# Fitting a minibinder to a Methylibium GAF domain protein

Our target was a GAF domain-containing protein from Methylibium, and the sequence used may be just one domain of it. The site combined two helical stretches with neighbouring strands and loops, mixing hydrophobic side chains with arginines and histidines.

Here is the target: MPSELLSAPGRRALARIRHCVHLHEQELLGLDDFFSQALPVLAEGLGCDRVSVWTYSQRGPQQALHCERLHHAGHDATPLPPLVEQQHPDYFRELDRWGILSANDAQSHPALRSMREAYLLPHDIHSLLDVPFAVNGRRTGLLCGEQTGAPVEWSATQISLMRQAGVIGSLLMHRLQGRARRPDALRFAG

And here is the starting minibinder, 65 residues long: MADKTISELIDLILSTDSQEEFFDLFYALLVRAEENARNGRDPDDPFDDEDFDEILDIYERNFAR

The predicted pose of the binder on its target:
Amino acid sequence: MPSELLSAPGRRALARIRHCVHLHEQELLGLDDFFSQALPVLAEGLGCDRVSVWTYSQRGPQQALHCERLHHAGHDATPLPPLVEQQHPDYFRELDRWGILSANDAQSHPALRSMREAYLLPHDIHSLLDVPFAVNGRRTGLLCGEQTGAPVEWSATQISLMRQAGVIGSLLMHRLQGRARRPDALRFAG
Amino acid sequence: MADKTISELIDLILSTDSQEEFFDLFYALLVRAEENARNGRDPDDPFDDEDFDEILDIYERNFAR
Repeated sequence: MPSELLSAPGRRALARIRHCVHLHEQELLGLDDFFSQALPVLAEGLGCDRVSVWTYSQRGPQQALHCERLHHAGHDATPLPPLVEQQHPDYFRELDRWGILSANDAQSHPALRSMREAYLLPHDIHSLLDVPFAVNGRRTGLLCGEQTGAPVEWSATQISLMRQAGVIGSLLMHRLQGRARRPDALRFAG
Repeated sequence: MADKTISELIDLILSTDSQEEFFDLFYALLVRAEENARNGRDPDDPFDDEDFDEILDIYERNFAR
């Protein structure tokens, strides 16, 4: 059934993100610039204040997430400090177990307890939606949406938009890893 | 560029067992869909939310685990 999975703002946001893929294909937009243009669009489509993109790394047996870019509507934003599994074990366990963290009330959510006092409260973050994405079965990135001021209830259409944006993120990370260097490599598939 | 339609690209994506082929085809699909939308070409060759959702299901089932 067409269109039932996304709202009209979500459909517009995804269309604008697809345009950024087109510019990237024409070598008019690098990957870092892709995320810097796509995050404000995603925030508009979600209707939330903050959206960030993170990359996974492995430090021995421990996972870590590194913030590549933060968009905070109406603010100058700098990337956030890294998250290390040793310091946030319940957070990583929630993502590992469910493949998503959808917190309508972030400040009371058990998986976010370790960052409540140092992060959620000072930044007035009331809701959080985190969607990891993977390449070749390995988690390589994560999209994070956050609402300040008052809590929201994340809808199925908002979650669908984040998951679809995440698959595009997987595509672009795959290309960054050197598997597809130019658009003409695709012509030989036919 | 290959002369495949949106519909043909989707069919290939849905049948591939190779993650590398999946991403190559998916990239081609997204580029073609944007070109069609911006240029008003091929109104009979649409790419809609249902198509994207099928691709997402295949990705999650076969390649994201």

Structures and outcomes alike were computed rather than measured, so please take every effect on binding as a prediction. Each step was made on the running best and compared with it. At first that was the starting design, which had no reliable placement on the target.

## The binder's second helix and its neighbours

Step one put aspartate in place of Glu20 and phenylalanine in place of Tyr27, both in the binder's second helix. Think of that pair as a predicted downgrade to binding. An acid got shorter and a ring lost its hydroxyl, but neither design had a trustworthy pose to explain the loss.

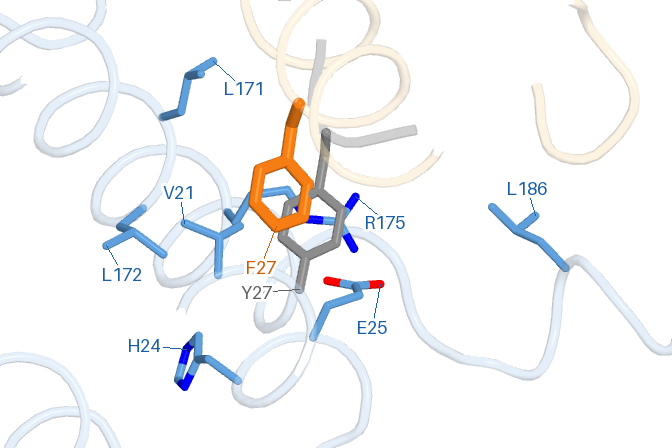
Phenylalanine in place of Tyr27, with the old side chain gray, the new one orange, and target residues including Val21, His24 and Glu25 blue. Here and below, any dashes link polar atoms that lie close in one sampled model; a bond that most other predictions lack is treated as absent in the text.

With step two applied, glutamate in place of Leu56 in the third helix and phenylalanine in place of Ala64 in the terminal loop, predicted binding was reduced. Trading a hydrophobic residue for a charge may have been costly, though no dependable contacts backed that up.

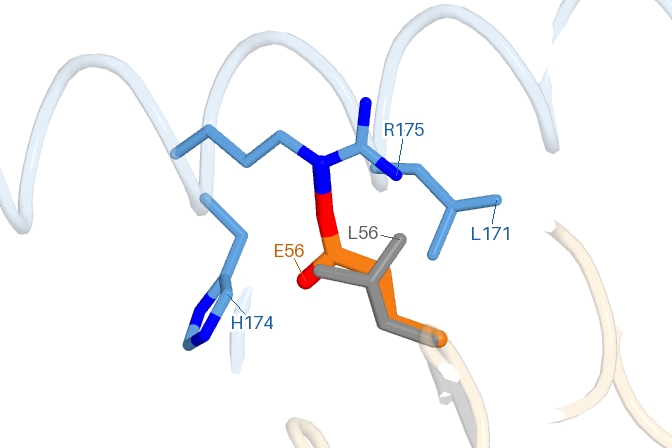
Glutamate in place of Leu56, the old binder laid onto the new pose, with target Leu171, His174 and Arg175.

Next came leucine in place of both Val31 and Arg38, and here the prediction was that binding held. The second helix became greasier and lost a positive charge, yet the binder found no definite seat, and the pair was dropped.

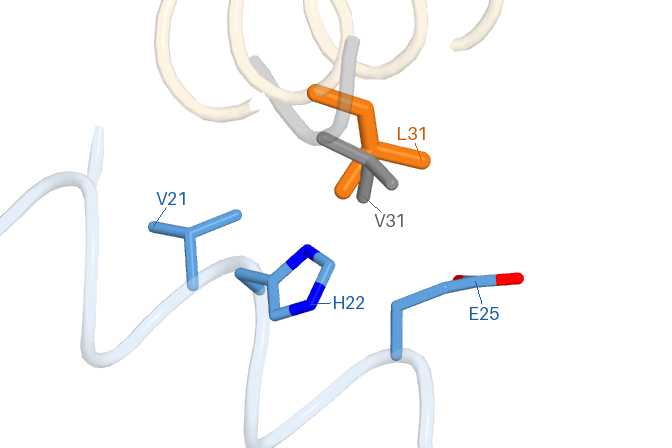
Leucine in place of Val31, with target Val21, His22 and Glu25.

If I had to sum up asparagine in place of Gln19 and aspartate in place of Phe47, the prediction in a word would be worse. This fourth step shortened an amide on the second helix and turned a loop aromatic into an acid. The pose remained too uncertain to say which mattered.

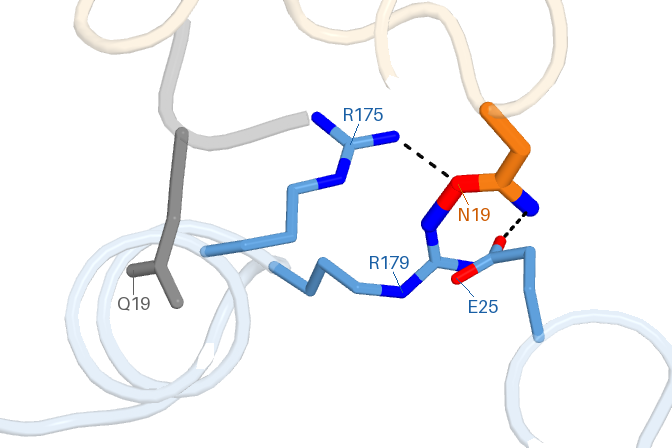
Asparagine in place of Gln19, the old binder laid onto the new pose, with target Glu25, Arg175 and Arg179.

Think of step five, isoleucine in place of Val31, as neutral for predicted binding. One more carbon on a branched side chain did not settle the binder, and valine stayed.

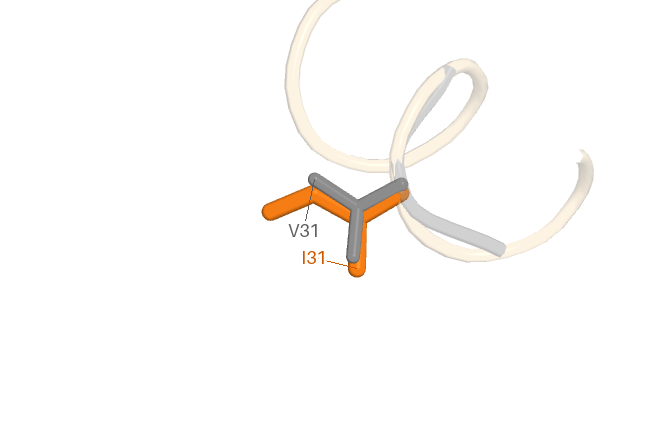
Isoleucine in place of Val31, the old binder laid onto the new pose, with no target residue near enough to draw.

With tyrosine in place of Gln19 at step six, modelled binding was roughly maintained. The ring defined the pose no better than the amide had, so the starting design remained the running best.

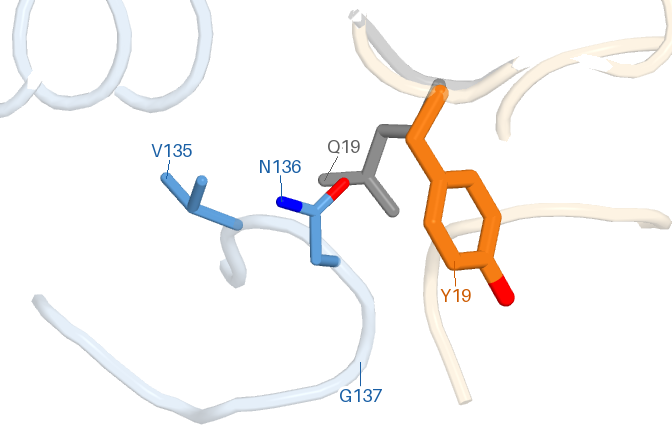
Tyrosine in place of Gln19, with target Val135, Asn136 and Gly137.

## The binder's aromatic positions

Step seven brought glutamine in place of Met1, at the binder's tip, and tryptophan in place of Phe23, in its second helix: predicted binding worsened. The larger ring may have been hard to accommodate, but there was no firm pose, and neither substitution was tried alone.

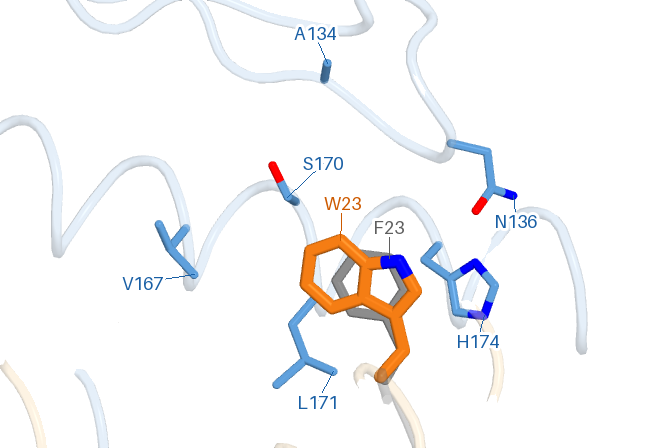
Tryptophan in place of Phe23, with target residues including Ala134, Ser170, Leu171 and His174.

My word for step eight, leucine in place of Arg38 and valine in place of Tyr59, would be worse, going by the prediction. Valine is much smaller than tyrosine and less suited to a helix, which might have hurt the third helix. The placement was again too doubtful to tell.

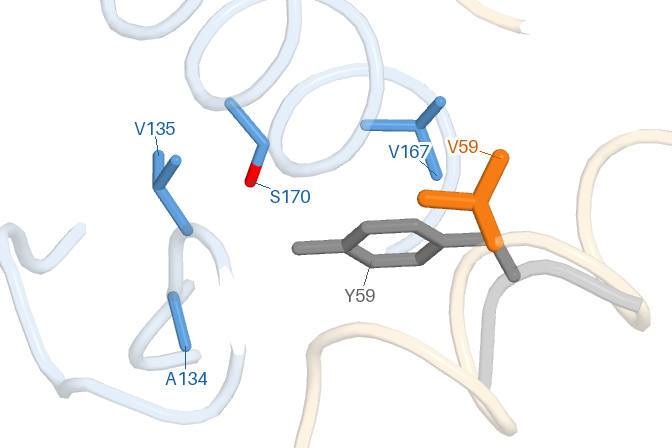
Valine in place of Tyr59, with target Ala134, Val135, Val167 and Ser170.

Step nine put histidine in place of Glu35 in the second helix and leucine in place of Phe52 in the third. Think of it as a downgrade to computed binding. An acid and a broad hydrophobic ring went together, with no reliable contacts to apportion the cost.

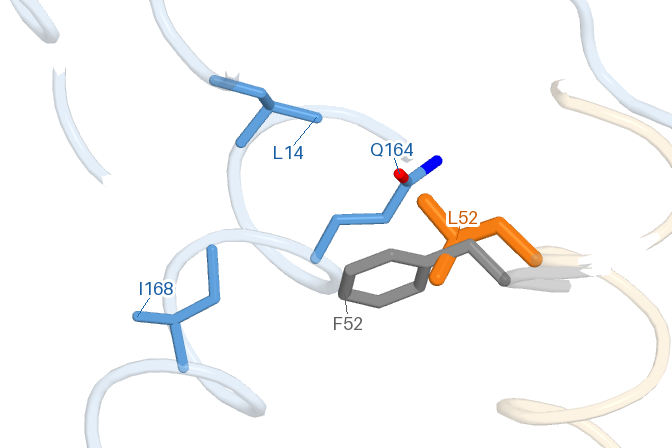
Leucine in place of Phe52, with target Leu14, Gln164 and Ile168.

With tyrosine in place of Phe23 and phenylalanine in place of Ala64 at step ten, predicted binding was enhanced. This became the running best, and for the first time there was a credible pose. The binder's Tyr23 lay against target Ser170, Leu171 and His174, and hydrogen bonded to Ser170 and the backbone of Ala134, bonds for which phenylalanine lacks the hydroxyl. The binder's Phe64 covered target Pro132, Phe133 and Ala134, offering far more surface than alanine.

Phe64 had also appeared in step two, so it was no guarantee of a gain. I would credit the pair.

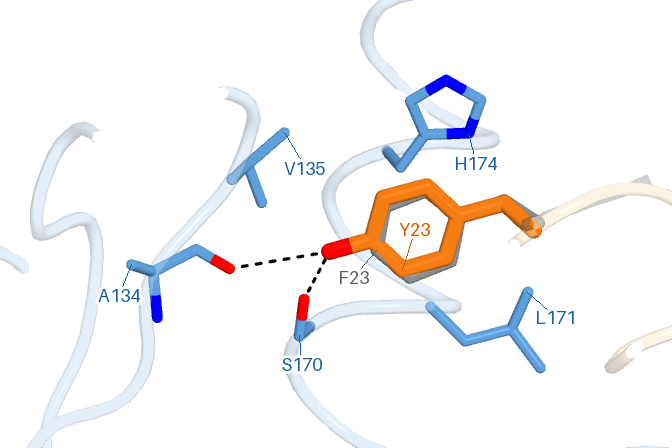
Tyrosine in place of Phe23, with target Ala134, Val135, Ser170, Leu171 and His174.

Then came tyrosine in place of Leu30 and glutamine in place of Phe63, and the consequence was that predicted binding worsened sharply. The binder's Leu30 had rested against target Arg18, while its Phe63, in the third helix, had shared a backbone hydrogen bond with target Gly137. Now the pose was uncertain again. Perhaps tyrosine was too bulky, or the lost ring had helped position that backbone. Both substitutions were discarded.

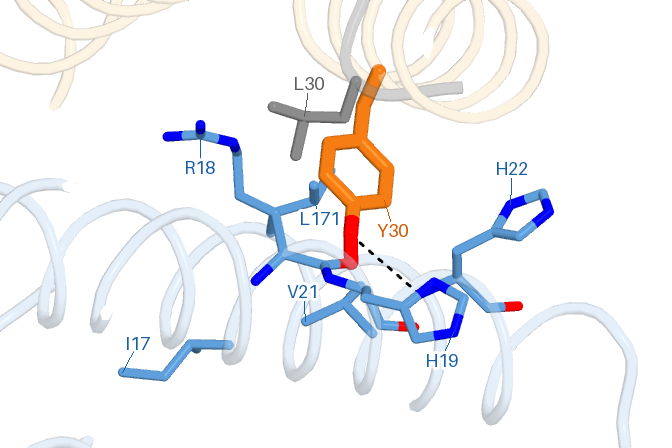
Tyrosine in place of Leu30, with target residues including Arg18, Val21 and His22.

## The binder's acidic positions and their surroundings

If I had to sum up step twelve, aspartate in place of Glu34, the prediction would be far better, and it was carried forward. On the second helix, the glutamate had touched target His19 and His22 but hydrogen bonded only to His19. Aspartate bonded to both.

Elsewhere, the binder's Val31 and Glu35 came against target His22 and its Asp49 against target Leu5, although its Gln19 lost a hydrogen bond to the backbone of target Asn136. My inference is that the same charge on a shorter side chain let the surfaces sit closer.

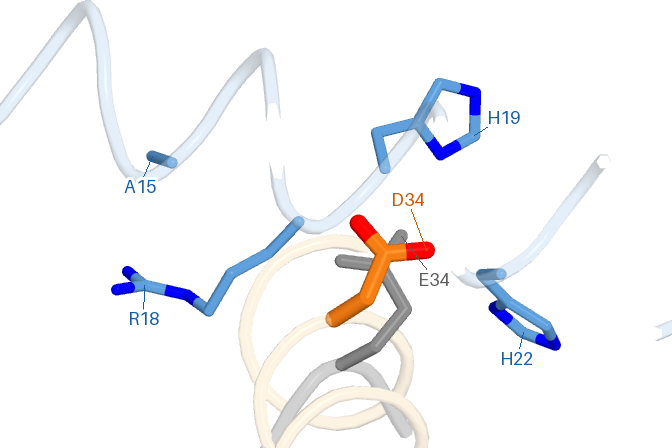
Aspartate in place of Glu34, with target Ala15, Arg18, His19 and His22.

Think of step thirteen, glutamine in place of Glu20 and leucine in place of Glu35, as a large downgrade to predicted binding. The binder's Glu20 had hydrogen bonded to target His174, and its Glu35 had leaned on target His22. Without those acids, no convincing pose remained, and the running best stood. Negative charge probably suited this surface of histidines and arginines, but I cannot say which acid mattered more.

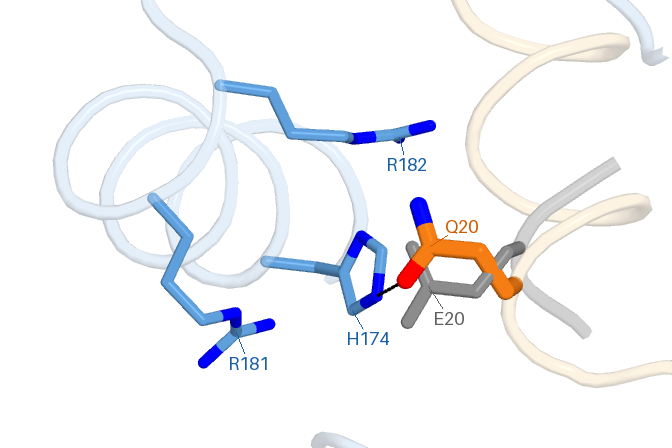
Glutamine in place of Glu20, with target His174, Arg181 and Arg182.

With aspartate in place of Glu20 and glutamate in place of Ala37 at step fourteen, expected binding was enhanced, giving a new running best. The binder's Asp20 kept the hydrogen bond to target His174. Further along the second helix, where alanine had made no lasting contact, Glu37 formed a salt bridge with target Arg18.

The binder's Gln19 also regained its bond to the backbone of target Asn136, and its Tyr27 gained hydrogen bonds to target His24 and the backbone of Glu25. The salt bridge is a tempting explanation, but neither substitution was isolated.

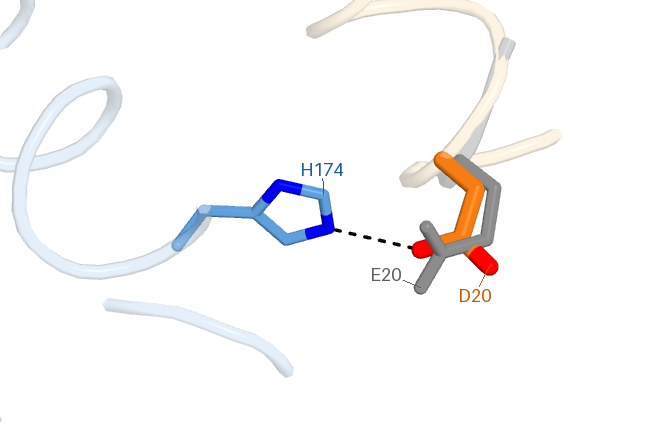
Aspartate in place of Glu20, with target His174.

Step fifteen brought glutamate in place of Asp53 and phenylalanine in place of Ile58, both in the third helix: modelled binding worsened, and neither was kept. The binder's Asp53 had only grazed target Gln164. Glu53 reached target Leu5, hydrogen bonded to Ser160 and Gln164, and formed a salt bridge with Arg163, as did the binder's Asp57. Position 58 had no consistent target contact either way.

Meanwhile, the binder's Leu30 parted from target Ile168, and its Phe64 from target Gly99. The new ring may have disturbed the binder's own packing, but the contacts alone did not explain the result.

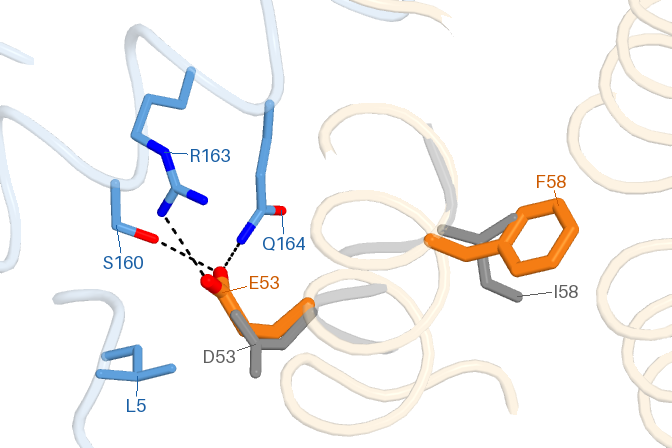
Glutamate in place of Asp53 and phenylalanine in place of Ile58, with target Leu5, Ser160, Arg163 and Gln164.

To sum up step sixteen, phenylalanine in place of Tyr27 and tyrosine in place of Glu37, the prediction in a word was worse. The binder's Phe27 still nestled against target Val21, Glu25, Leu171 and Arg175, but the hydrogen bonds to His24 and the Glu25 backbone were gone. Its Tyr37 touched target Ala15 and gave up the salt bridge to Arg18.

The binder's Leu30 and Val31 also lost contact with target Val21 and Glu25, respectively. Packing alone apparently could not replace the polar links, though either substitution might have been responsible.

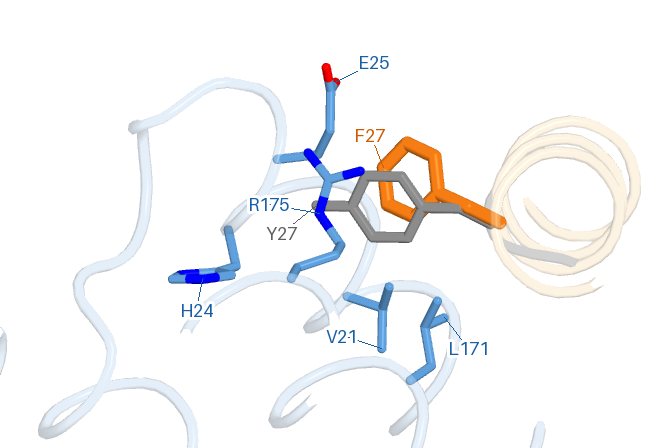
Phenylalanine in place of Tyr27, with target Val21, His24, Glu25, Leu171 and Arg175.

## The whole interface

The best design overall came from step fourteen, with a confidently modelled interface and far better predicted binding than the start. It carried Asp20, Tyr23, Asp34, Glu37 and Phe64.

Here is its sequence: MADKTISELIDLILSTDSQDEFYDLFYALLVRADENERNGRDPDDPFDDEDFDEILDIYERNFFR

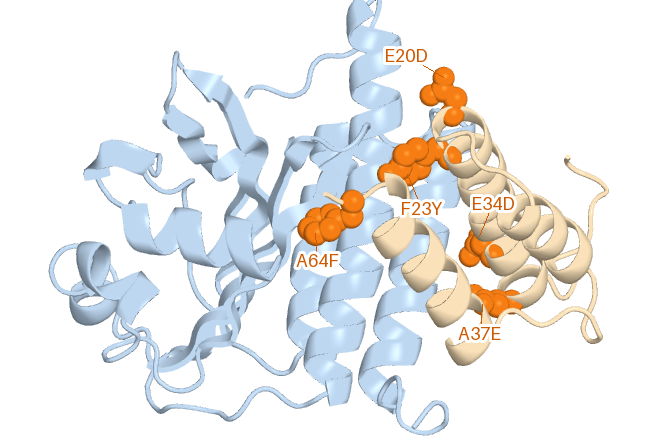
The final complex, with the target pale blue, the binder pale orange, and side chains that differ from the start as orange spheres.

So what did this target want? The predictions favored acids along the binder's second helix: a short aspartate at 34 for target His19 and His22, an acid at 20 for His174, and glutamate at 37 for Arg18. Only Asp34 showed its benefit alone.

They also favored rings that could both pack and hydrogen bond, the binder's Tyr23 and Tyr27, along with Phe64 against the target's strand. In the final model, the binder's Phe26, Leu30, Phe52 and Tyr59 covered the hydrophobic patch around target Val167, Ile168 and Leu171.

The warnings all came from paired substitutions. Within that limit, the predictions favored keeping those rings and hydroxyls and avoiding tryptophan at 23. Above all, they argued against neutralizing the acids at 20 and 35 together, or enlarging Leu30 while giving up Phe63.